Nanobody variants against an HD domain-containing protein

The nanobody covers a mostly helical surface of an HD domain-containing protein from Eubacteriales, where aromatic and leucine side chains lie among polar and charged ones.

Target sequence: MAVNERLKEYIEGSILPQYEDFDAGHRVDHALAVISKSMELAENFDVDIDMVYAVAACHDLGLCFGRDGHELSSGRLMRRDAALREFFTAEQIETMAQAVEDHRASSKHEPRSIYGLIVSEADRQLDPMTVLRRTVQYGLANYPELDEAGQIERAHSHVAEKYGEGGYLKLRLASAQNAAALAEIRRLLANRGEFDEICRSFMKK

Starting nanobody: QLQLVESGGGLVQAGGSMRLSCAASRNIAEDPSGWHRQAPGKQRELVAKIWFDFTGYADSVKGRFTISRDNTKNTVYLQMNSLKVEDTAVYYCAAYDGREHRRYWGQGTQVTVSS

In silico complex, binder last:
């Protein structure tokens, strides 16, 4: 089913531009990717496609107004957005707000609805090269005092903590694509020679 | 039709402060709004935004600029402290009108920071 055109117009005109923010503009691209992945995942379930779309579009709004607990801020924004009331009932808005509150990988509880399961699965950035690149780049930017070996060790520890066996990222919906990507990250973690070489390749720039 | 009128710009020495005002023709508390700026030869960039009681800032101004809103006057403010020469730009107020699904802009106010 296609998304309601008036909802799409509202989201594209008012919500997505909020991600045109201060951090080099990458947040809009992420929001668009999560929308695309959420819509693909939704094909496998009996769900309201307009709700899936709105949850994906709004899930990171709290980052645009940036404080701790961005997922809570995203939920609060959805509850207060009067324009959403033209498309959704109060119960639907509460379900969507809960979905965006539940989407973080660091959450210790399972999402309260299928909408939270879909957006959290779609929100996973699990391309192995992207994960390693972003982890290395973060270390270079935020820990400039570390030498090459220190940067690599920090990157390995961070990737292991989040993505490793027993790491805090959970694949609750477990799409085949995400499961394969996570398995590849874990293979790289166990192969320090290959892991380190890839990390070095992201430092030469 | 939403109208936005900026005021408060002008010349200020580096290290100084200035407050910009954006008067709206109606209540905009529920409309996403904010301030953008455009320096000569550069792209317009978002500086600060406000929606309900949520605020956000560009890293280049975080800690120096504060956005706020007075709903009794339908006015959004940008308090700019510790101004730098790099802050020199035309500053534009913007707000989204949810009923019209349209973003409105003010005409801009010049801010010039001299060394």
């Amino acid at each position: 089913m296609a998304v309601n055109e008036r909802l799409k117009e509202y989201i594209e005109g008012s919500i997505l531009p909020q991600y045109e923010d201060f951090d080099a503009g990458h947040r809009v691209d992420h929001a668009l990717a999560v929308i695309s992945k959420s819509m693909e995942l939704a094909e496998n379930f009996d769900v309201d496609i307009d709700m899936v779309y709105a949850v994906a579009a709004c899930h990171d709004l709290g980052l645009c107004f940036g404080r701790d607990g961005h997922e809570l801020s995203s939920g609060r924004l959805m509850r207060r957005d009067a324009a959403l009331r033209e498309f959704f009932t109060a119960e639907q808005i509460e379900t969507m707000a809960q979905a965006v509150e539940d989407h973080r990988a660091s959450s210790k509880h399972e999402p309260r609805s299928i909408y939270g399961l879909i957006v959290s699965e779609a929100d996973r950035q699990l391309d192995p090269m992207t994960v390693l690149r972003r982890t290395v780049q973060y270390g270079l930017a935020n820990y400039p005092e570390l030498d090459e070996a220190g940067q690599i060790e920090r990157a390995h520890s961070h990737v292991a903590e989040k993505y490793g066996e027993g790491g805090y990222l959970k694949l609750r919906l477990a799409s085949a694509q995400n499961a394969a990507a996570l398995a590849e990250i874990r293979r790289l973690l166990a192969n320090r020679g290959e892991f380190d070489e890839i990390c070095r390749s992201f430092m030469k720039k | 039709q939403l109208q936005l009128v900026e005021s408060g710009g002008g010349l200020v020495q580096a290290g100084g402060s200035m407050r910009l005002s954006c008067a709206a023709s109606r209540n905009i508390a529920e409309d996403p709004s904010g301030w953008h700026r455009q320096a000569p030869g550069k792209q317009r960039e978002l500086v600060a935004k406000i929606w309900f009681d949520f605020t956000g800032y560009a890293d280049s101004v975080k800690g120096r600029f504060t956005i706020s809103r007075d709903n009794t006057k339908n006015t959004v403010y940008l308090q700019m402290n510790s101004l730098k020469v790099e802050d020199t730009a035309v500053y534009y107020c913007a707000a989204y009108d949810g009923r019209e699904h349209r973003r409105y802009w003010g005409q801009g106010t010049q801010v010039t920071v001299s060394s």

All structures and outcomes here are computed from predictions of the interface, not measured. Numbering runs sequentially along each chain, not by an antibody scheme. Target residues are labelled as such, and all others are the binder's. Each candidate is made from the running best, initially the starting nanobody.

1. Q: Is Asp53→Ser, in CDR2, predicted to bind worse than the running best?
A: Yes, worse. Asp53 forms salt bridges with target Arg76 and Arg80, and the serine variant has no reliable placement. A short, neutral side chain probably cannot replace that charge pairing. Asp53 stays.

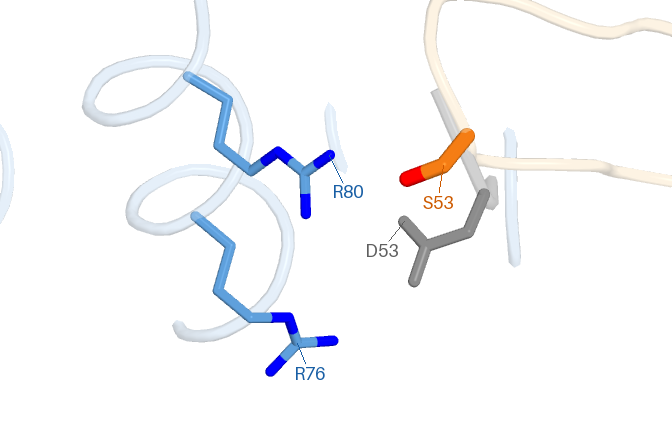
Asp53→Ser beside target Arg76 and Arg80, with the old side chain gray, the new one orange and target residues blue. Here and below, any dashes link polar atoms that lie close in one sampled model; the text goes by what most predictions agree on, which may be fewer bonds.

2. Q: Is Phe52→Glu + Thr55→Leu, in CDR2, likely to improve, impair or maintain binding?
A: It likely impairs it. Phe52 rests against target Arg80 and Asp81, while Thr55 grazes target Phe65. The variant's position is uncertain, and it is dropped. Replacing a ring with an acid near target Asp81 may be unfavorable, but neither change is tested alone.

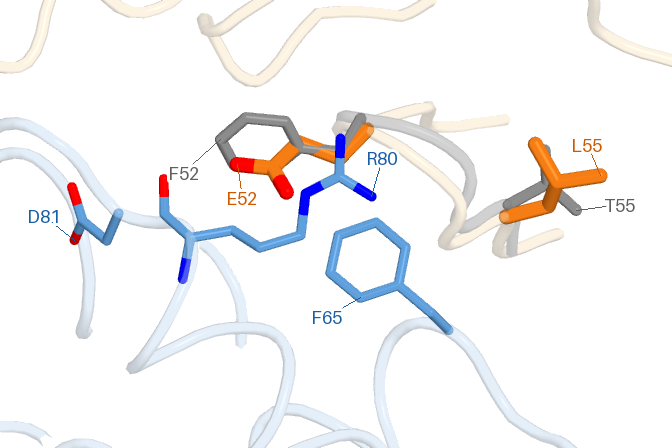
Phe52→Glu + Thr55→Leu overlaid on the earlier pose, near target Phe65, Arg80 and Asp81.

3. Q: Does Lys49→Leu, in CDR2, do anything to predicted binding?
A: Yes, it weakens it. Lys49 lies against target Cys64 and Phe65, and with leucine no dependable complex emerges. Lysine's reach or charge presumably matters, and it stays.

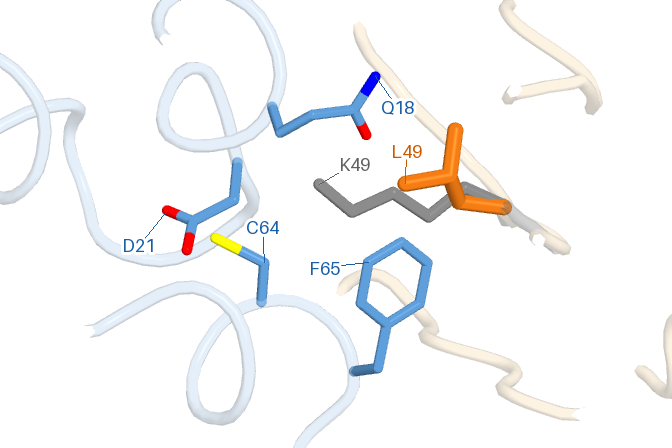
Lys49→Leu overlaid on the earlier pose, near target Gln18, Asp21, Cys64 and Phe65.

4. Q: Is Asp53→Tyr expected to bind worse than the running best?
A: Yes, worse. The acid that pairs with target Arg76 and Arg80 is gone, and the binder cannot be placed with confidence. Small and large neutral replacements both fall short, which points to charge. Asp53 remains.

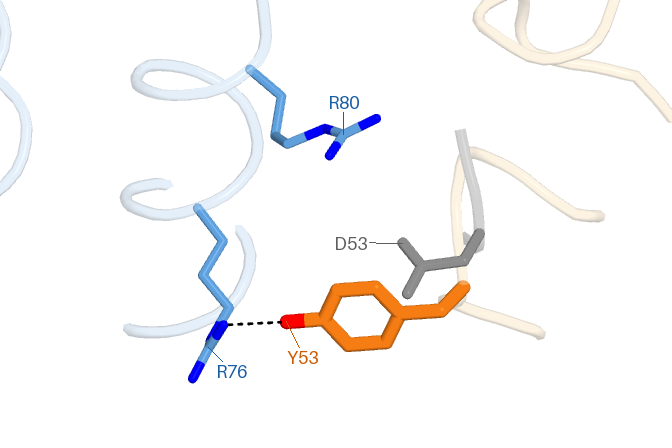
Asp53→Tyr beside target Arg76 and Arg80.

5. Q: Should Tyr96→His + His101→Tyr, in CDR3, improve, impair or maintain binding?
A: It likely maintains it. Tyr96 touches target Tyr10, Gly13 and Ser14, whereas His96 keeps only the serine contact and adds a hydrogen bond there. Tyr101 retains His101's contact with target Tyr10 and also reaches target Glu9. Gains and losses may cancel, and the start remains the running best.

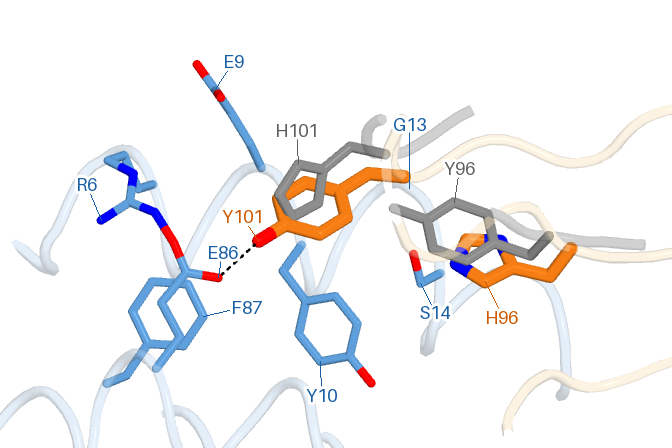
Tyr96→His + His101→Tyr near target Glu9, Tyr10, Gly13 and Ser14.

6. Q: Does Thr55→Tyr affect predicted binding at all?
A: Not really, it is neutral. Both side chains only skim target Phe65, so the larger ring seems to add little. It is not carried forward.

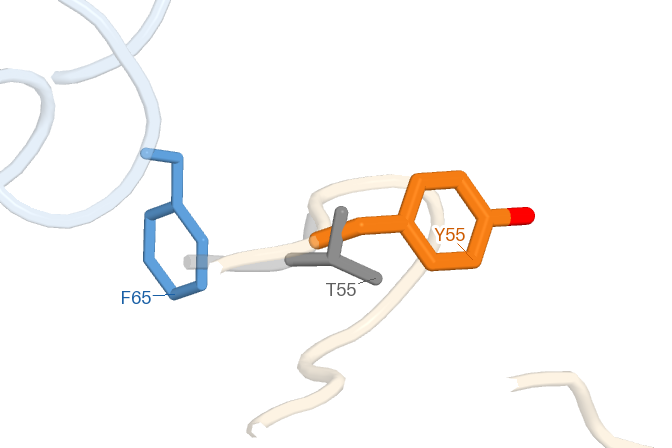
Thr55→Tyr beside target Phe65.

7. Q: Is Phe54→Thr, in CDR2, predicted to bind worse than the running best?
A: No, better. Phe54 contacts target Phe65, Ser73, Arg76 and Leu77. Thr54 keeps the first contact and hydrogen-bonds to target Arg76, which loses its salt bridge with Asp53. Elsewhere, Lys49 gains a hydrogen bond to target Gln18, and Arg103 a salt bridge with target Asp21. The benefit may come from the binder settling differently. This becomes the running best.

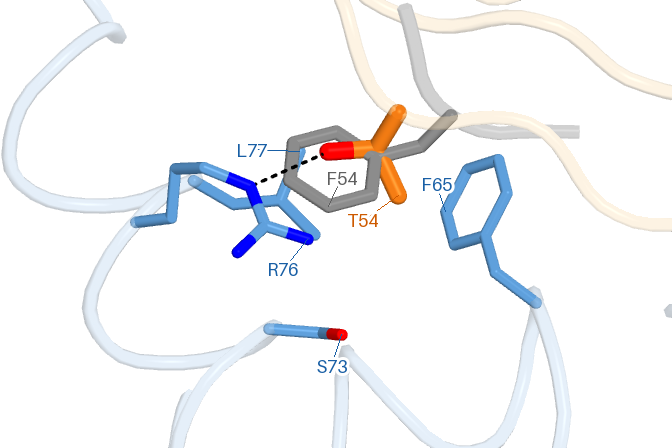
Phe54→Thr among target Phe65, Ser73, Arg76 and Leu77.

8. Q: Is Trp51→Ile + Tyr57→Val, in CDR2, likely to improve, impair or maintain binding?
A: It likely impairs it greatly. Trp51 nestles among target Ile15, Gln18, Leu61, Phe65 and Leu77, while Tyr57 hardly reaches target Phe22. The variant finds no convincing placement and is dropped. Losing the broad ring from this largely hydrophobic patch is the likelier cause, though it is not isolated.

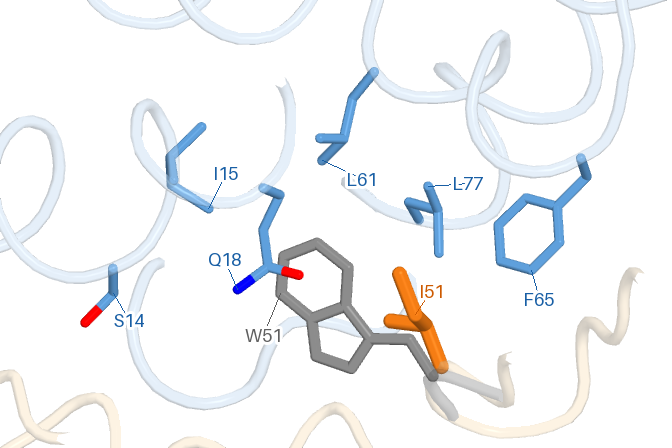
Trp51→Ile among target Ile15, Gln18, Leu61, Phe65 and Leu77.

9. Q: Does Gly98→Asn, in CDR3, do anything to modelled binding?
A: Not really. Glycine brushes target Gly13 and Ser14, and asparagine adds a backbone hydrogen bond to that serine. Trp51 loses contact with target Ile15, perhaps offsetting the gain. Gly98 stays.

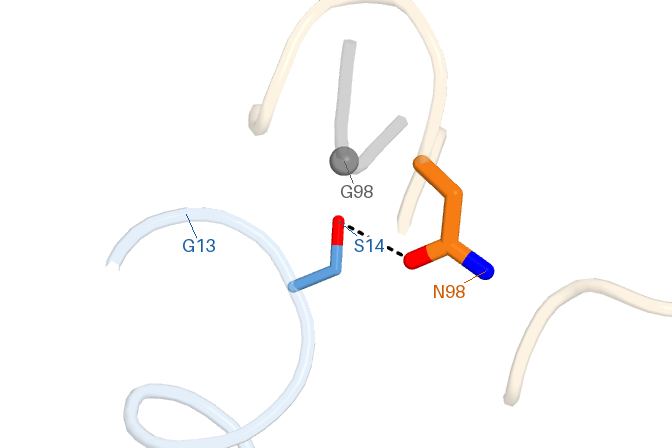
Gly98→Asn beside target Gly13 and Ser14.

10. Q: With Thr54 in place, is Lys49→Leu expected to bind worse than the running best?
A: Yes, far worse. Lys49 now hydrogen-bonds to target Gln18 and forms a salt bridge with target Asp21. Leucine can do neither, which may explain why the variant's placement is unreliable. Lys49 stays.

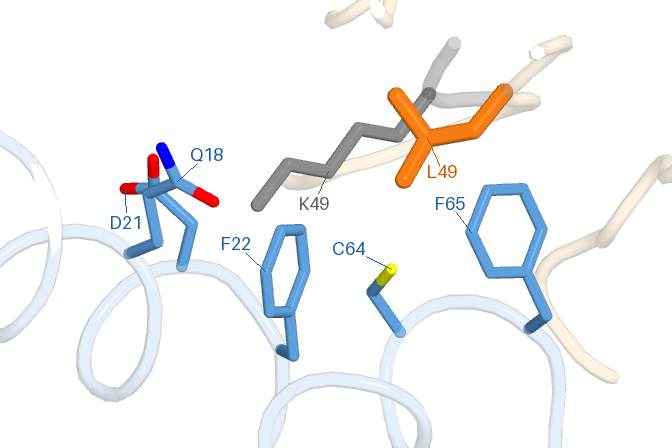
Lys49→Leu near target Gln18, Asp21, Phe22 and Phe65.

11. Q: Should Pro32→Leu, in CDR1, improve, impair or maintain binding?
A: It likely impairs it severely. Pro32 sits against target Gln18, and the leucine variant gives no trustworthy complex. That contact alone hardly explains the loss, so proline's rigidity may help shape the loop. Pro32 is kept.

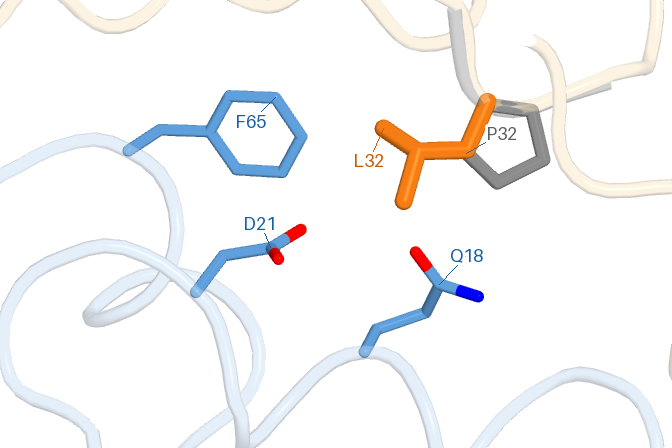
Pro32→Leu overlaid on the earlier pose, near target Gln18, Asp21 and Phe65.

12. Q: Does Asp53→Glu + Gly98→Leu affect predicted binding at all?
A: Yes, it strengthens it greatly. Glu53 keeps the salt bridge with target Arg80 and also leans on target Arg76. Leu98 turns glycine's faint contact with target Ser14 into packing and a backbone hydrogen bond. A longer acid and fuller packing could both contribute, but their shares are unknown. This becomes the running best.

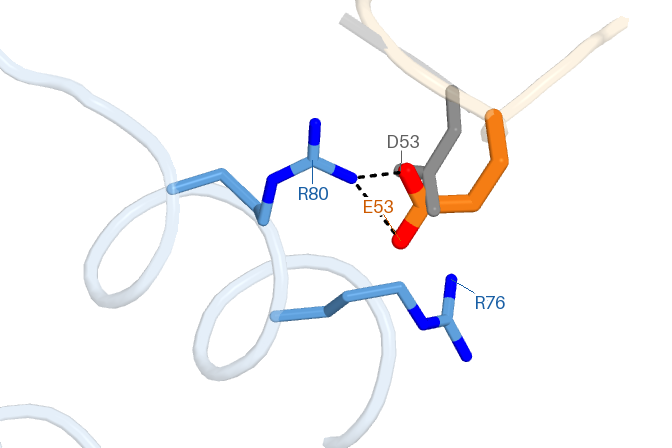
Asp53→Glu beside target Arg76 and Arg80.

13. Q: Is Gly56→Ile + His101→Thr, in CDR2 and CDR3, predicted to bind worse than the running best?
A: Yes, far worse. Ile56 presses on target Phe22 and Cys64, where glycine makes little contact, but Lys49 and Trp51 lose touch with target Phe65. Thr101 lacks His101's packing on target Tyr10 and hydrogen bond to target Ser14. Crowding, the missing ring or both may be responsible. Neither change is kept.

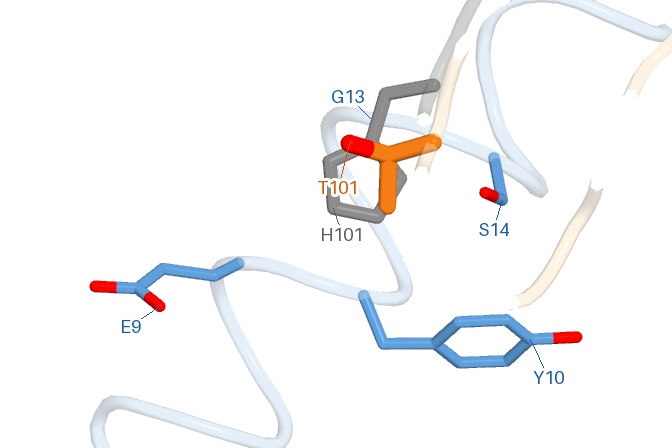
His101→Thr near target Glu9, Tyr10, Gly13 and Ser14.

14. Q: Is Tyr57→Asp + Tyr96→Val likely to improve, impair or maintain binding?
A: It likely impairs it. Tyr96 hydrogen-bonds to the backbone of target Gly13 and lies against target Ser14 and Pro17, whereas Val96 merely grazes target Gln18. Asp57 loses tyrosine's marginal contact with target Phe22. Valine's shorter reach is a plausible but unisolated cause. Both tyrosines stay.

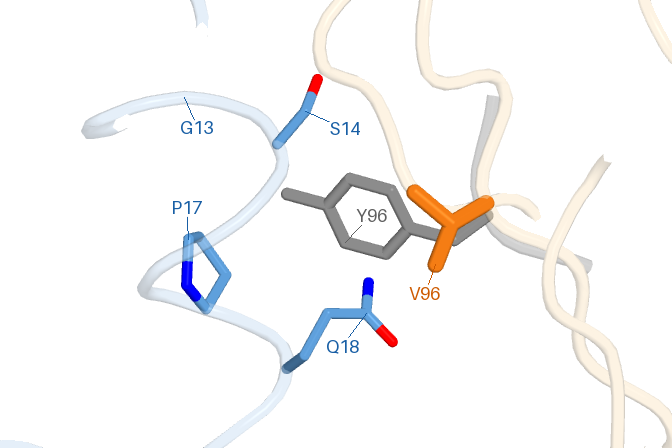
Tyr96→Val near target Gly13, Ser14, Pro17 and Gln18.

15. Q: Does Lys49→His do anything to computed binding?
A: Yes, it weakens it. Histidine still touches target Phe22 and Phe65 but lacks lysine's hydrogen bond to target Gln18 and salt bridge with target Asp21, probably because it is shorter and mostly uncharged. Lys49 remains.

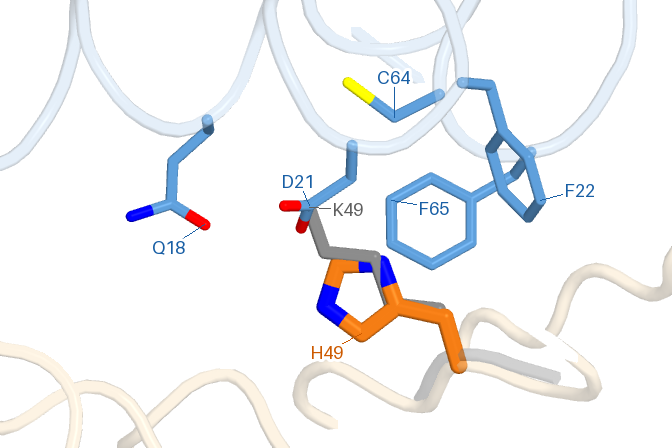
Lys49→His near target Gln18, Asp21, Phe22 and Phe65.

16. Q: Is Thr54→Phe expected to bind worse than the running best?
A: No, better. Thr54 now touches only target Phe65, while the ring also covers target Ser73, Arg76 and Leu77. The opposite change helps in candidate 7, so the preference seems to depend on context, here Glu53 and Leu98. Phe54 is kept.

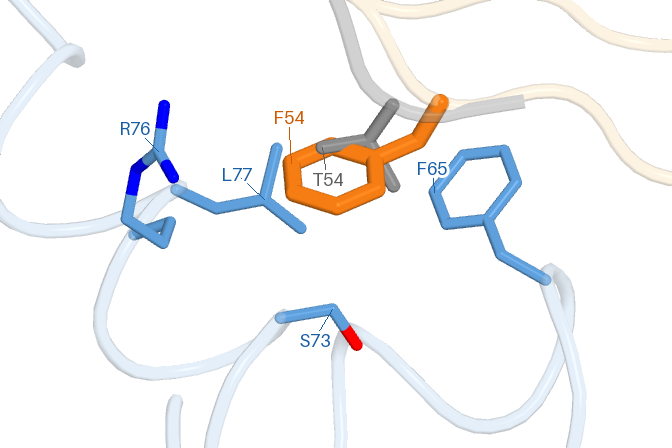
Thr54→Phe among target Phe65, Ser73, Arg76 and Leu77.

Candidate 16 is the overall best. It differs from the start by Asp53→Glu + Gly98→Leu and is predicted to bind far better, with a confidently modelled interface.

Final nanobody: QLQLVESGGGLVQAGGSMRLSCAASRNIAEDPSGWHRQAPGKQRELVAKIWFEFTGYADSVKGRFTISRDNTKNTVYLQMNSLKVEDTAVYYCAAYDLREHRRYWGQGTQVTVSS

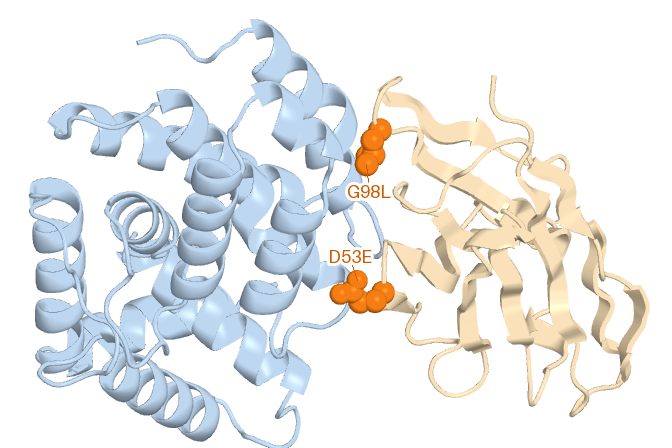
The final complex, with the target pale blue, the binder pale orange and side chains that differ from the start as orange spheres.

The predictions favor a CDR2 that combines aromatic packing with matched charges. Trp51 and Phe54 cover the patch around target Phe65 and Leu77, with Phe52 alongside, although the preference at 54 varies with context. Position 49 favors a long, positive side chain that reaches target Gln18 and Asp21, and position 53 an acid facing target Arg76 and Arg80.

In CDR3, they favor rings at 96 and 101 along the helix bearing target Tyr10 and Ser14, and leucine at 98 together with Glu53, though this evidence comes from paired changes. They argue against neutral replacements at 49 or 53 and leucine in place of Pro32, and, less certainly, against shrinking Trp51, putting an acid at 52 or adding bulk at Gly56.